A nanobody against a CENP-V/GFA domain protein

Our starting design is a 121-residue nanobody, modelled with all three CDR loops against the strands and short helical stretches of its target, a CENP-V/GFA domain-containing protein from Pseudomonadota. Every structure and change in binding here is a computed prediction, not a measurement.

Target: MSDIYQGSCLCTAVRYELQTAPKAVSHCHCSQCRKGHGALFATYGSVPRGALRILEGADYLTEYPSSESVLRAFCARCGSSLFWSRSQGEFADWISVALATLDTPFTPQKHKHIHLDSAVHGYPHT

Starting design: QVQLVESGGGSVQAGGSLRLSCAASGYTYRITRIAWFRQAPGKGDERVAVIYLILRQANYADSVKGRFTISQDNAKNTVYLQMNSLKPEDTALYYCASLTAGGRPDEYDNWGQGTQVTVSS

Predicted starting complex, target first:
Amino acid sequence: MSDIYQGSCLCTAVRYELQTAPKAVSHCHCSQCRKGHGALFATYGSVPRGALRILEGADYLTEYPSSESVLRAFCARCGSSLFWSRSQGEFADWISVALATLDTPFTPQKHKHIHLDSAVHGYPHT
Amino acid sequence: QVQLVESGGGSVQAGGSLRLSCAASGYTYRITRIAWFRQAPGKGDERVAVIYLILRQANYADSVKGRFTISQDNAKNTVYLQMNSLKPEDTALYYCASLTAGGRPDEYDNWGQGTQVTVSS
């Protein structure tokens, strides 16, 4: 039943589908994730690039080069952060999805916080 | 800056095939989309195909679906448009455009000069 996961941006102009469950779920506290999402951290899970399909609104995606090899995609209409990808290396065939944008329920079996040395002080993150 | 050069245009009879090339040079590592447009006499531009490079996904105008295929060769910084089952209404100047990361999604920032395709009855 739940082999396919659907998600969307806030304004629903971008709609996407994952053909497999996201893996390697992490809560990233690095400064780029905090600033890119306007949040204390960002939660991502990864799928093979071939498992992500944009159902509608690919033209609304803006890709921001946050480092030499990293692109962050967000909706140009509403600003929702959706995807993170790397152009080179072992993970070049994977894409990370901001899990808060899923519409299909998904509960990861494992997840962890990363880059806690960059976390905002004074907020619990269990 | 990115420079785009098209090639492969020409004359062909209806039902025939052509393969267009769009060769990119310059600062190409930041290109996230490459699209083919066409302009027929007396008409506005039409985007016939686009490839979203980070998504590895292509979209097509309804007028060409099933007949045209866009593809890429990253080793040569080249995007191809395979045009099959050509019709006289496909006659147009075909040109490619690219979108650099960080640009507006509907504002292609580099344009080629174009290559003419003529399809006769």

Numbering runs sequentially along each chain, with no antibody scheme. The binder's R33, R47 and Y52 gather around target D59, and R33 also pairs with target E63. In CDR2, binder I54 and L55 lie against target I54, L61, E63 and L71, while in CDR3, G102 hydrogen-bonds to the backbone of target E63. Each round edits the best binder so far, which we call the baseline.

1. Is predicted binding lower or higher after T to L at position 32, Y to P at position 52 and R to N at position 56? Far lower. In the baseline, T32 touches target E63, Y52 hydrogen-bonds to target D59, and R56 forms a salt bridge with target D93. The variant cannot be placed reliably. Proline may distort CDR2, but we cannot separate the edits.

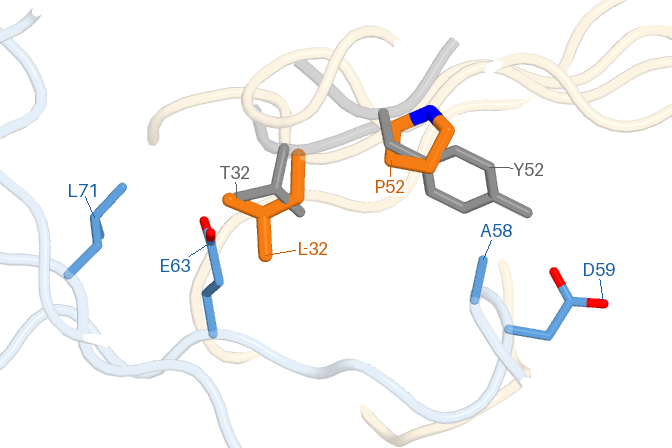
T to L at position 32 and Y to P at position 52 near target D59 and E63, with old side chains gray, new ones orange and target residues blue. In every panel, a dashed line is a polar contact in that particular model; only those that persist from model to model count as bonds in the text.

2. Would you expect I to M at position 54 and D to N at position 106 to destabilise the complex? No, it is likely stabilised, and this becomes the baseline. M54 keeps isoleucine's contacts and reaches further, to target A73, F83, W84, S85 and I95, a largely hydrophobic patch that plausibly suits a long, flexible side chain. In CDR3, D106 has no lasting partner, whereas N106 hydrogen-bonds to the backbone of target D59, perhaps because the like charge is gone. Either edit could be responsible.

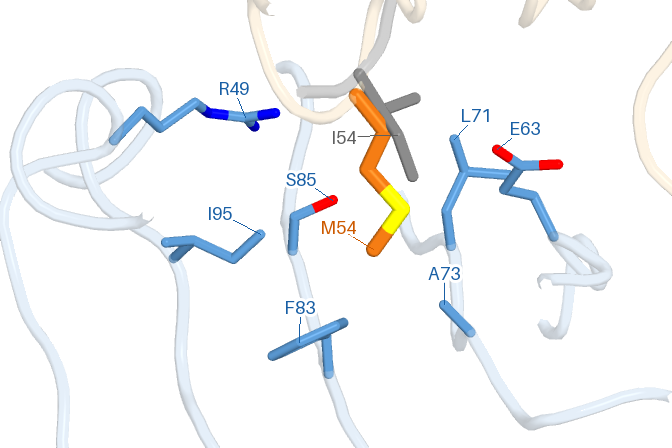
I to M at position 54, with target L71, A73, F83 and I95.

3. Should we prioritize R to Y at position 33 with N to R at position 106? No, predicted binding falls steeply, and no dependable arrangement emerges. Tyrosine cannot reproduce the salt bridges from R33, in CDR1, to target D59 and E63, and arginine may be too long for the place N106 occupies beside target D59.

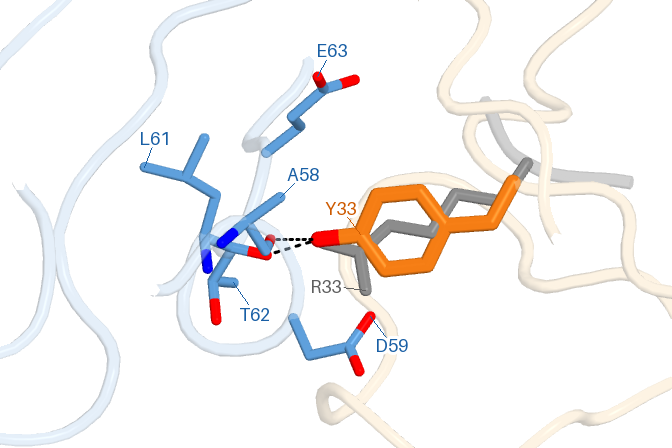
R to Y at position 33, with target D59, L61 and E63.

4. Should we worry about T to L at position 32, Y to R at position 52 and N to T at position 106? Yes, binding is predicted to worsen greatly. T32 rests on target E63, while Y52 and N106 both hydrogen-bond to target D59. Arginine might seem a natural partner for these acids, but the variant's placement is too uncertain to show what happens.

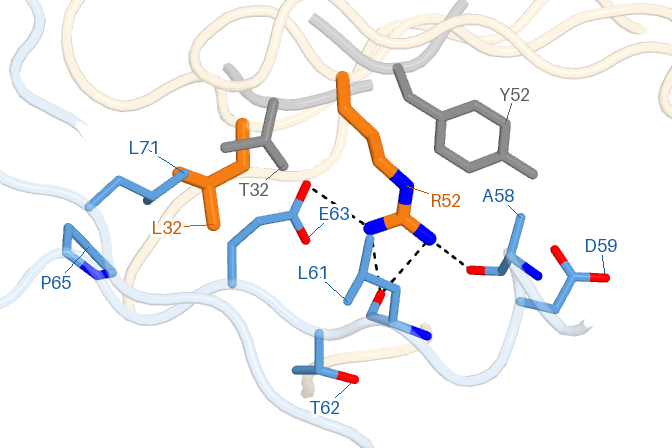
Y to R at position 52 and T to L at position 32, with target A58, D59 and E63.

5. Does predicted binding fall or rise after R to Y at position 30, L to I at position 55 and G to H at position 103? Neither; it is essentially the same, so the baseline stays. Y30 keeps target P65 but gives up target S67 and E68, while binder Y29 gains a bond to the backbone of the latter. I55 trades target L61 for target L52, one hydrophobic contact for another, and H103, like glycine, only grazes target T62.

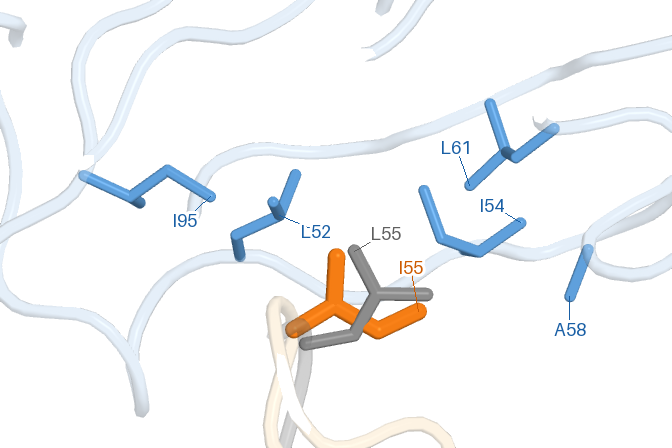
L to I at position 55, with target L52, I54 and L61.

6. Would R to A at position 33 and M to W at position 54 destabilise the complex? Yes, it is likely much less stable. A33 loses the salt bridges to target D59 and E63, and N106 loses its hydrogen bond. W54 still covers much of the hydrophobic patch and bonds to target E63, so the missing arginine is the likelier cause, though tryptophan's bulk may contribute.

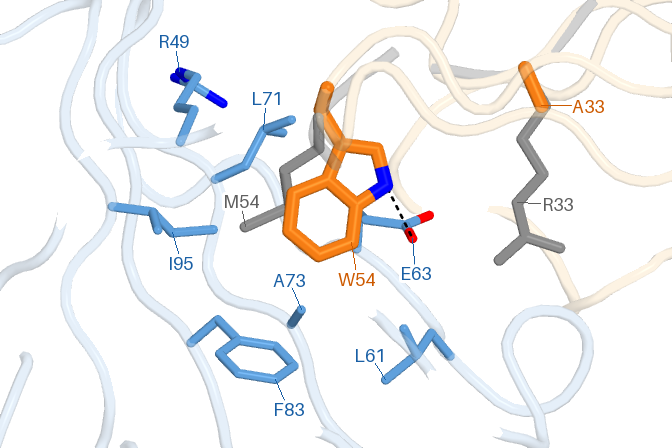
M to W at position 54 and R to A at position 33, with target E63, L71 and F83.

7. Does T to V at position 32 with L to W at position 55 deserve priority? Yes, predicted binding rises, and both edits join the baseline. Valine replaces threonine's hydroxyl with a methyl, keeping target E63 and adding target L71. The larger W55 keeps target I54 and L61 and adds target L52, while binder Q57 gains target R53. Broader hydrophobic contact probably explains the pair's advantage.

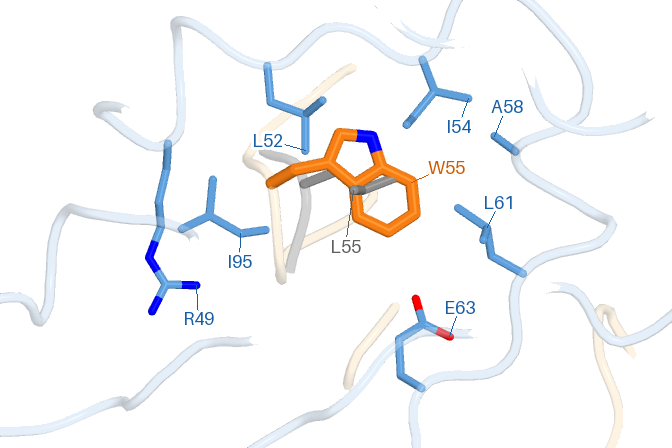
L to W at position 55, with target L52, I54 and L61.

8. Is there reason to worry about Y to D at position 29, Q to F at position 57 and N to S at position 59? Yes, modelled binding is far worse. D29 loses tyrosine's hydrogen bond to target E68 and may be repelled by that acid. F57 touches target A58, but its ring cannot make glutamine's bond to the backbone of target I54. S59 gives up only a glancing contact.

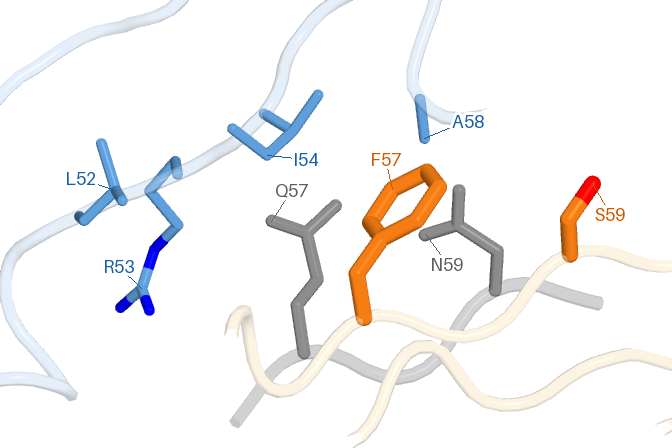
Q to F at position 57 and N to S at position 59, with target R53, I54 and A58.

9. Is predicted binding lower or higher after Y to N at position 29 and G to V at position 102? Lower. N29 no longer holds target E68, and V102 loses the backbone hydrogen bond with target E63. Glycine may permit a CDR3 shape that branched valine resists, although either loss could matter.

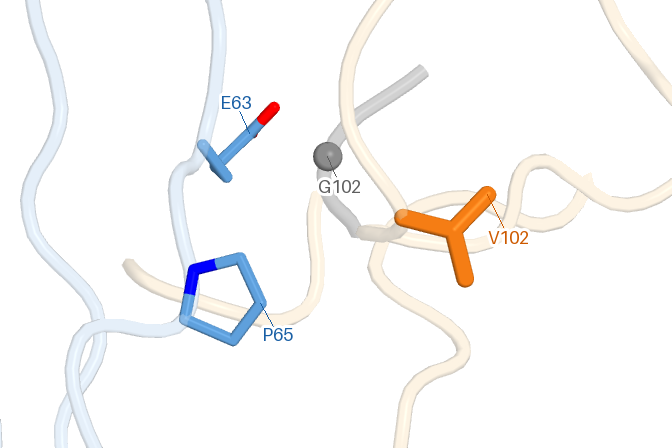
G to V at position 102, with target E63 and P65.

10. Would you expect Y to I at position 52 and R to K at position 56 to destabilise the complex? Yes, the predicted loss is large. I52 has no hydroxyl to offer target D59. K56 stays positive yet loses both the salt bridge to target D93 and the contact with target R49, suggesting that charge alone does not hold it there.

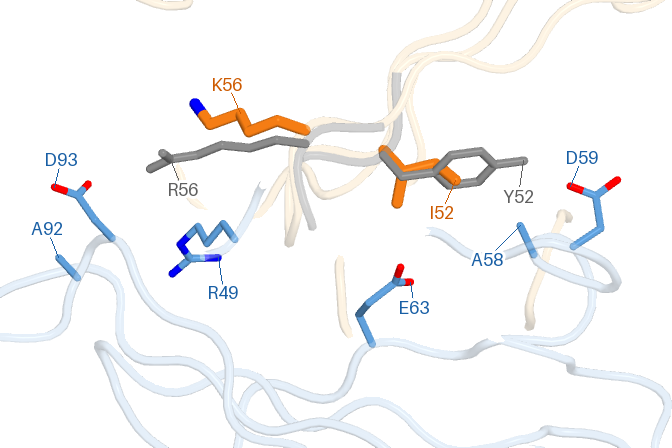
R to K at position 56 and Y to I at position 52, with target R49, D59 and D93.

11. Should we prioritize Q to Y at position 57, N to I at position 59 and A to H at position 101? No, expected binding drops sharply. In the baseline, Q57 bonds to the backbone of target I54, N59 brushes target A58, and A101 sits against target P65. Larger rings may not fit, but there is no trustworthy structure to check.

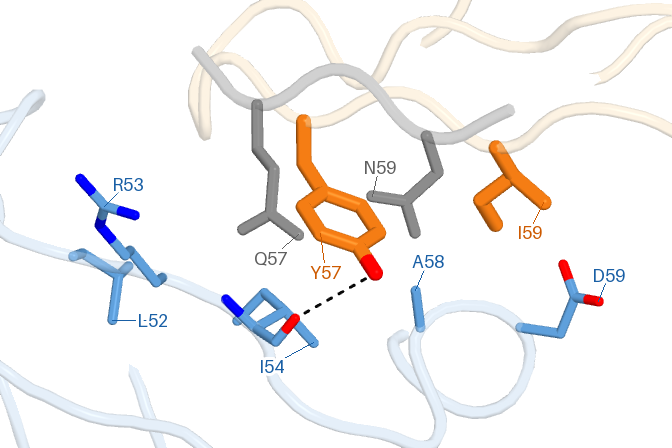
Q to Y at position 57 and N to I at position 59, with target R53, I54 and A58.

12. Should R to Y at position 33 and P to Y at position 105 concern us? Yes, binding is predicted to be much weaker, and the binder's position becomes uncertain. P105 only skims target D59, L61, T62 and A76, where tyrosine might crowd the surface. Removing the charge that pairs R33 with the target's acids is again a plausible cause.

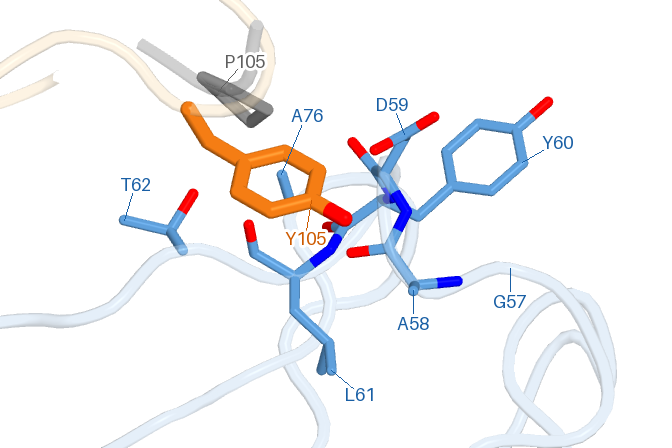
P to Y at position 105, with the variant laid onto the baseline's pose beside target D59, L61, T62 and A76.

13. Does modelled binding fall or rise after M to D at position 54 and P to L at position 105? It falls a long way. D54 gains a salt bridge to target R49 and a hydrogen bond to target S85, but abandons methionine's hydrophobic contacts. L105 meets target Y60 and A76 more fully than proline does. These additions apparently cannot pay for uncovering the patch.

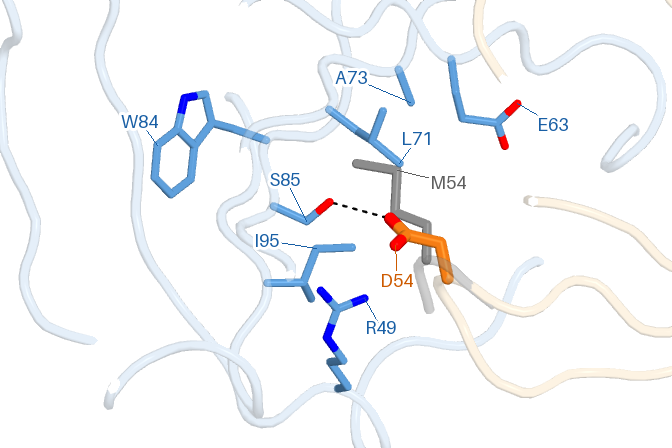
M to D at position 54, with target R49, L71, S85 and I95.

14. Would L to F at position 53, W to Y at position 55 and T to D at position 100 destabilise the complex? No, it is likely stabilised, and all three enter the baseline. Y55 gives up target L52 but adds target A73, F83 and I95 and hydrogen-bonds to target E63. A ring tipped with a hydroxyl seems well matched to a hydrophobic patch edged by an acid. Binder R56 also gains a bond to the backbone of target A92. Position 53 still only grazes target R49 and position 100 has no stable partner, so Y55 is the likeliest contributor, though it is not tested alone.

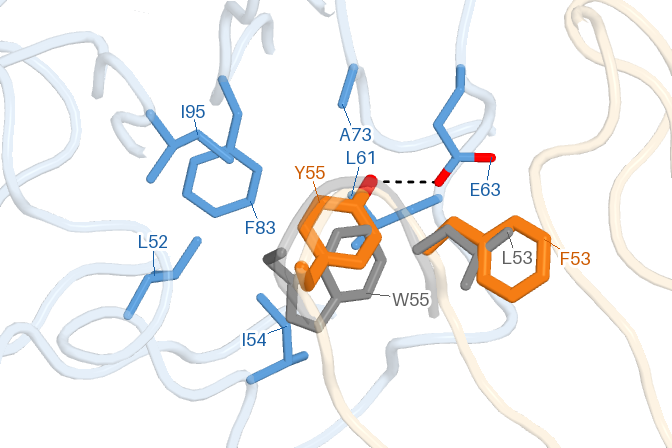
W to Y at position 55 and L to F at position 53, with target L61, E63, F83 and I95.

15. Does R to K at position 33 with Y to Q at position 55 deserve priority? No, predicted binding falls heavily. K33 keeps the salt bridge to target D59 but loses target E63 and the backbone of target L61, probably because lysine lacks arginine's broad, forked tip. Q55 touches only target L52 and I54, and neighbouring M54 loses part of its packing.

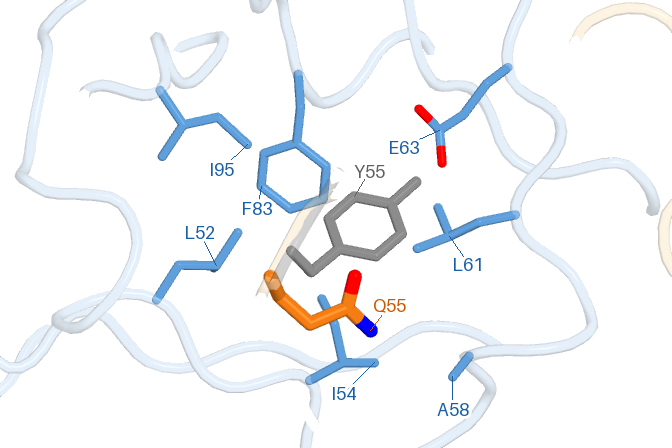
Y to Q at position 55, with target L52, I54, E63 and F83.

16. Should we worry about R to Y at position 56 and D to N at position 109? No, predicted binding seems about the same, and we keep the baseline. Y56 still lies against target R49 and swaps the salt bridge with target D93 for a hydrogen bond. Relief from repulsion between the two arginines may offset that swap. Position 109, in CDR3, makes no lasting contact either way.

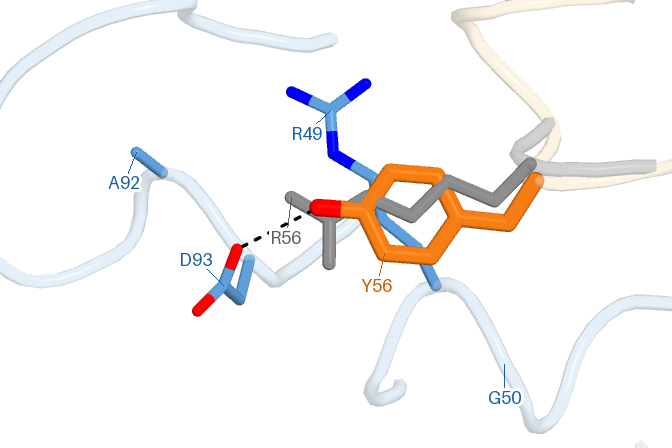
R to Y at position 56, with target R49, A92 and D93.

17. Is predicted binding lower or higher after M to V at position 54, Y to N at position 55 and N to H at position 106? Far lower. V54 keeps only its backbone bond to target R49, N55 shifts to target L52, and binder R33 loses target E63. H106 still touches target D59, so the likelier explanation is that the two shorter side chains leave the hydrophobic patch bare.

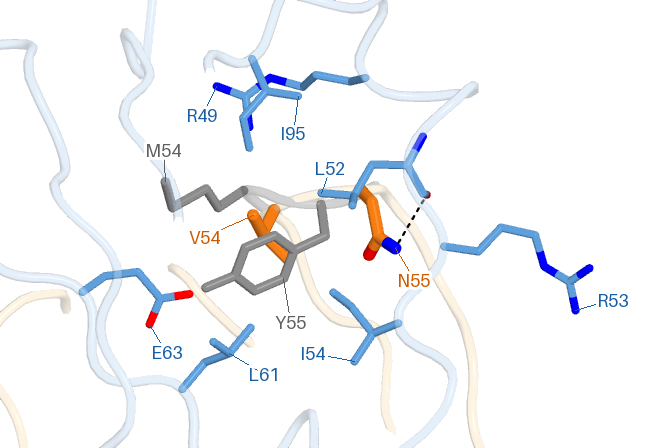
M to V at position 54 and Y to N at position 55, with target R49, L52, E63 and I95.

The best design is the baseline from round 14, predicted to bind far better than the start and modelled with a confident interface. It carries V32, F53, M54, Y55, D100 and N106.

Final design: QVQLVESGGGSVQAGGSLRLSCAASGYTYRIVRIAWFRQAPGKGDERVAVIYFMYRQANYADSVKGRFTISQDNAKNTVYLQMNSLKPEDTALYYCASLDAGGRPNEYDNWGQGTQVTVSS

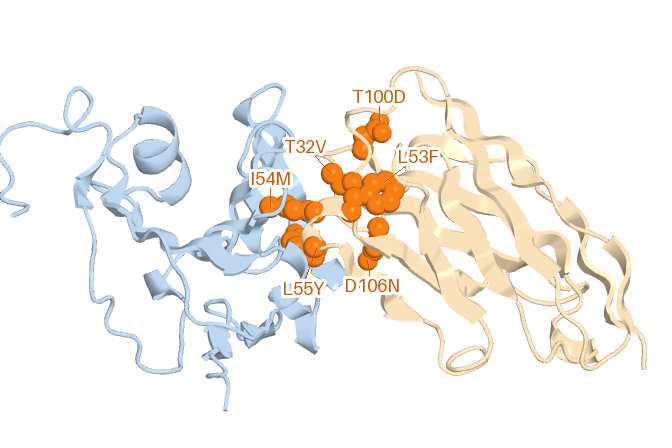
The whole final complex, with the target pale blue, the binder pale orange and side chains that differ from the start as orange spheres.

So what does this target want? Because the edits come in groups, each preference is an inference. The predictions favor covering the patch around target L71, A73, F83 and I95 with a long, flexible hydrophobic residue at binder position 54 and an aromatic at 55, ideally a tyrosine that also bonds to target E63, with a small hydrophobic residue at 32. Around target D59 and E63, they favor binder R33, supported by Y52, neutral N106 and the unedited framework R47. At the edges, they favor keeping binder Y29, Q57 and G102 for their hydrogen bonds, while position 56 accepts arginine or tyrosine. They argue against replacing binder R33 or Y52, putting short or charged side chains at 54 or small polar ones at 55, and trading the hydrogen bonds at 57 and 102 for bulk.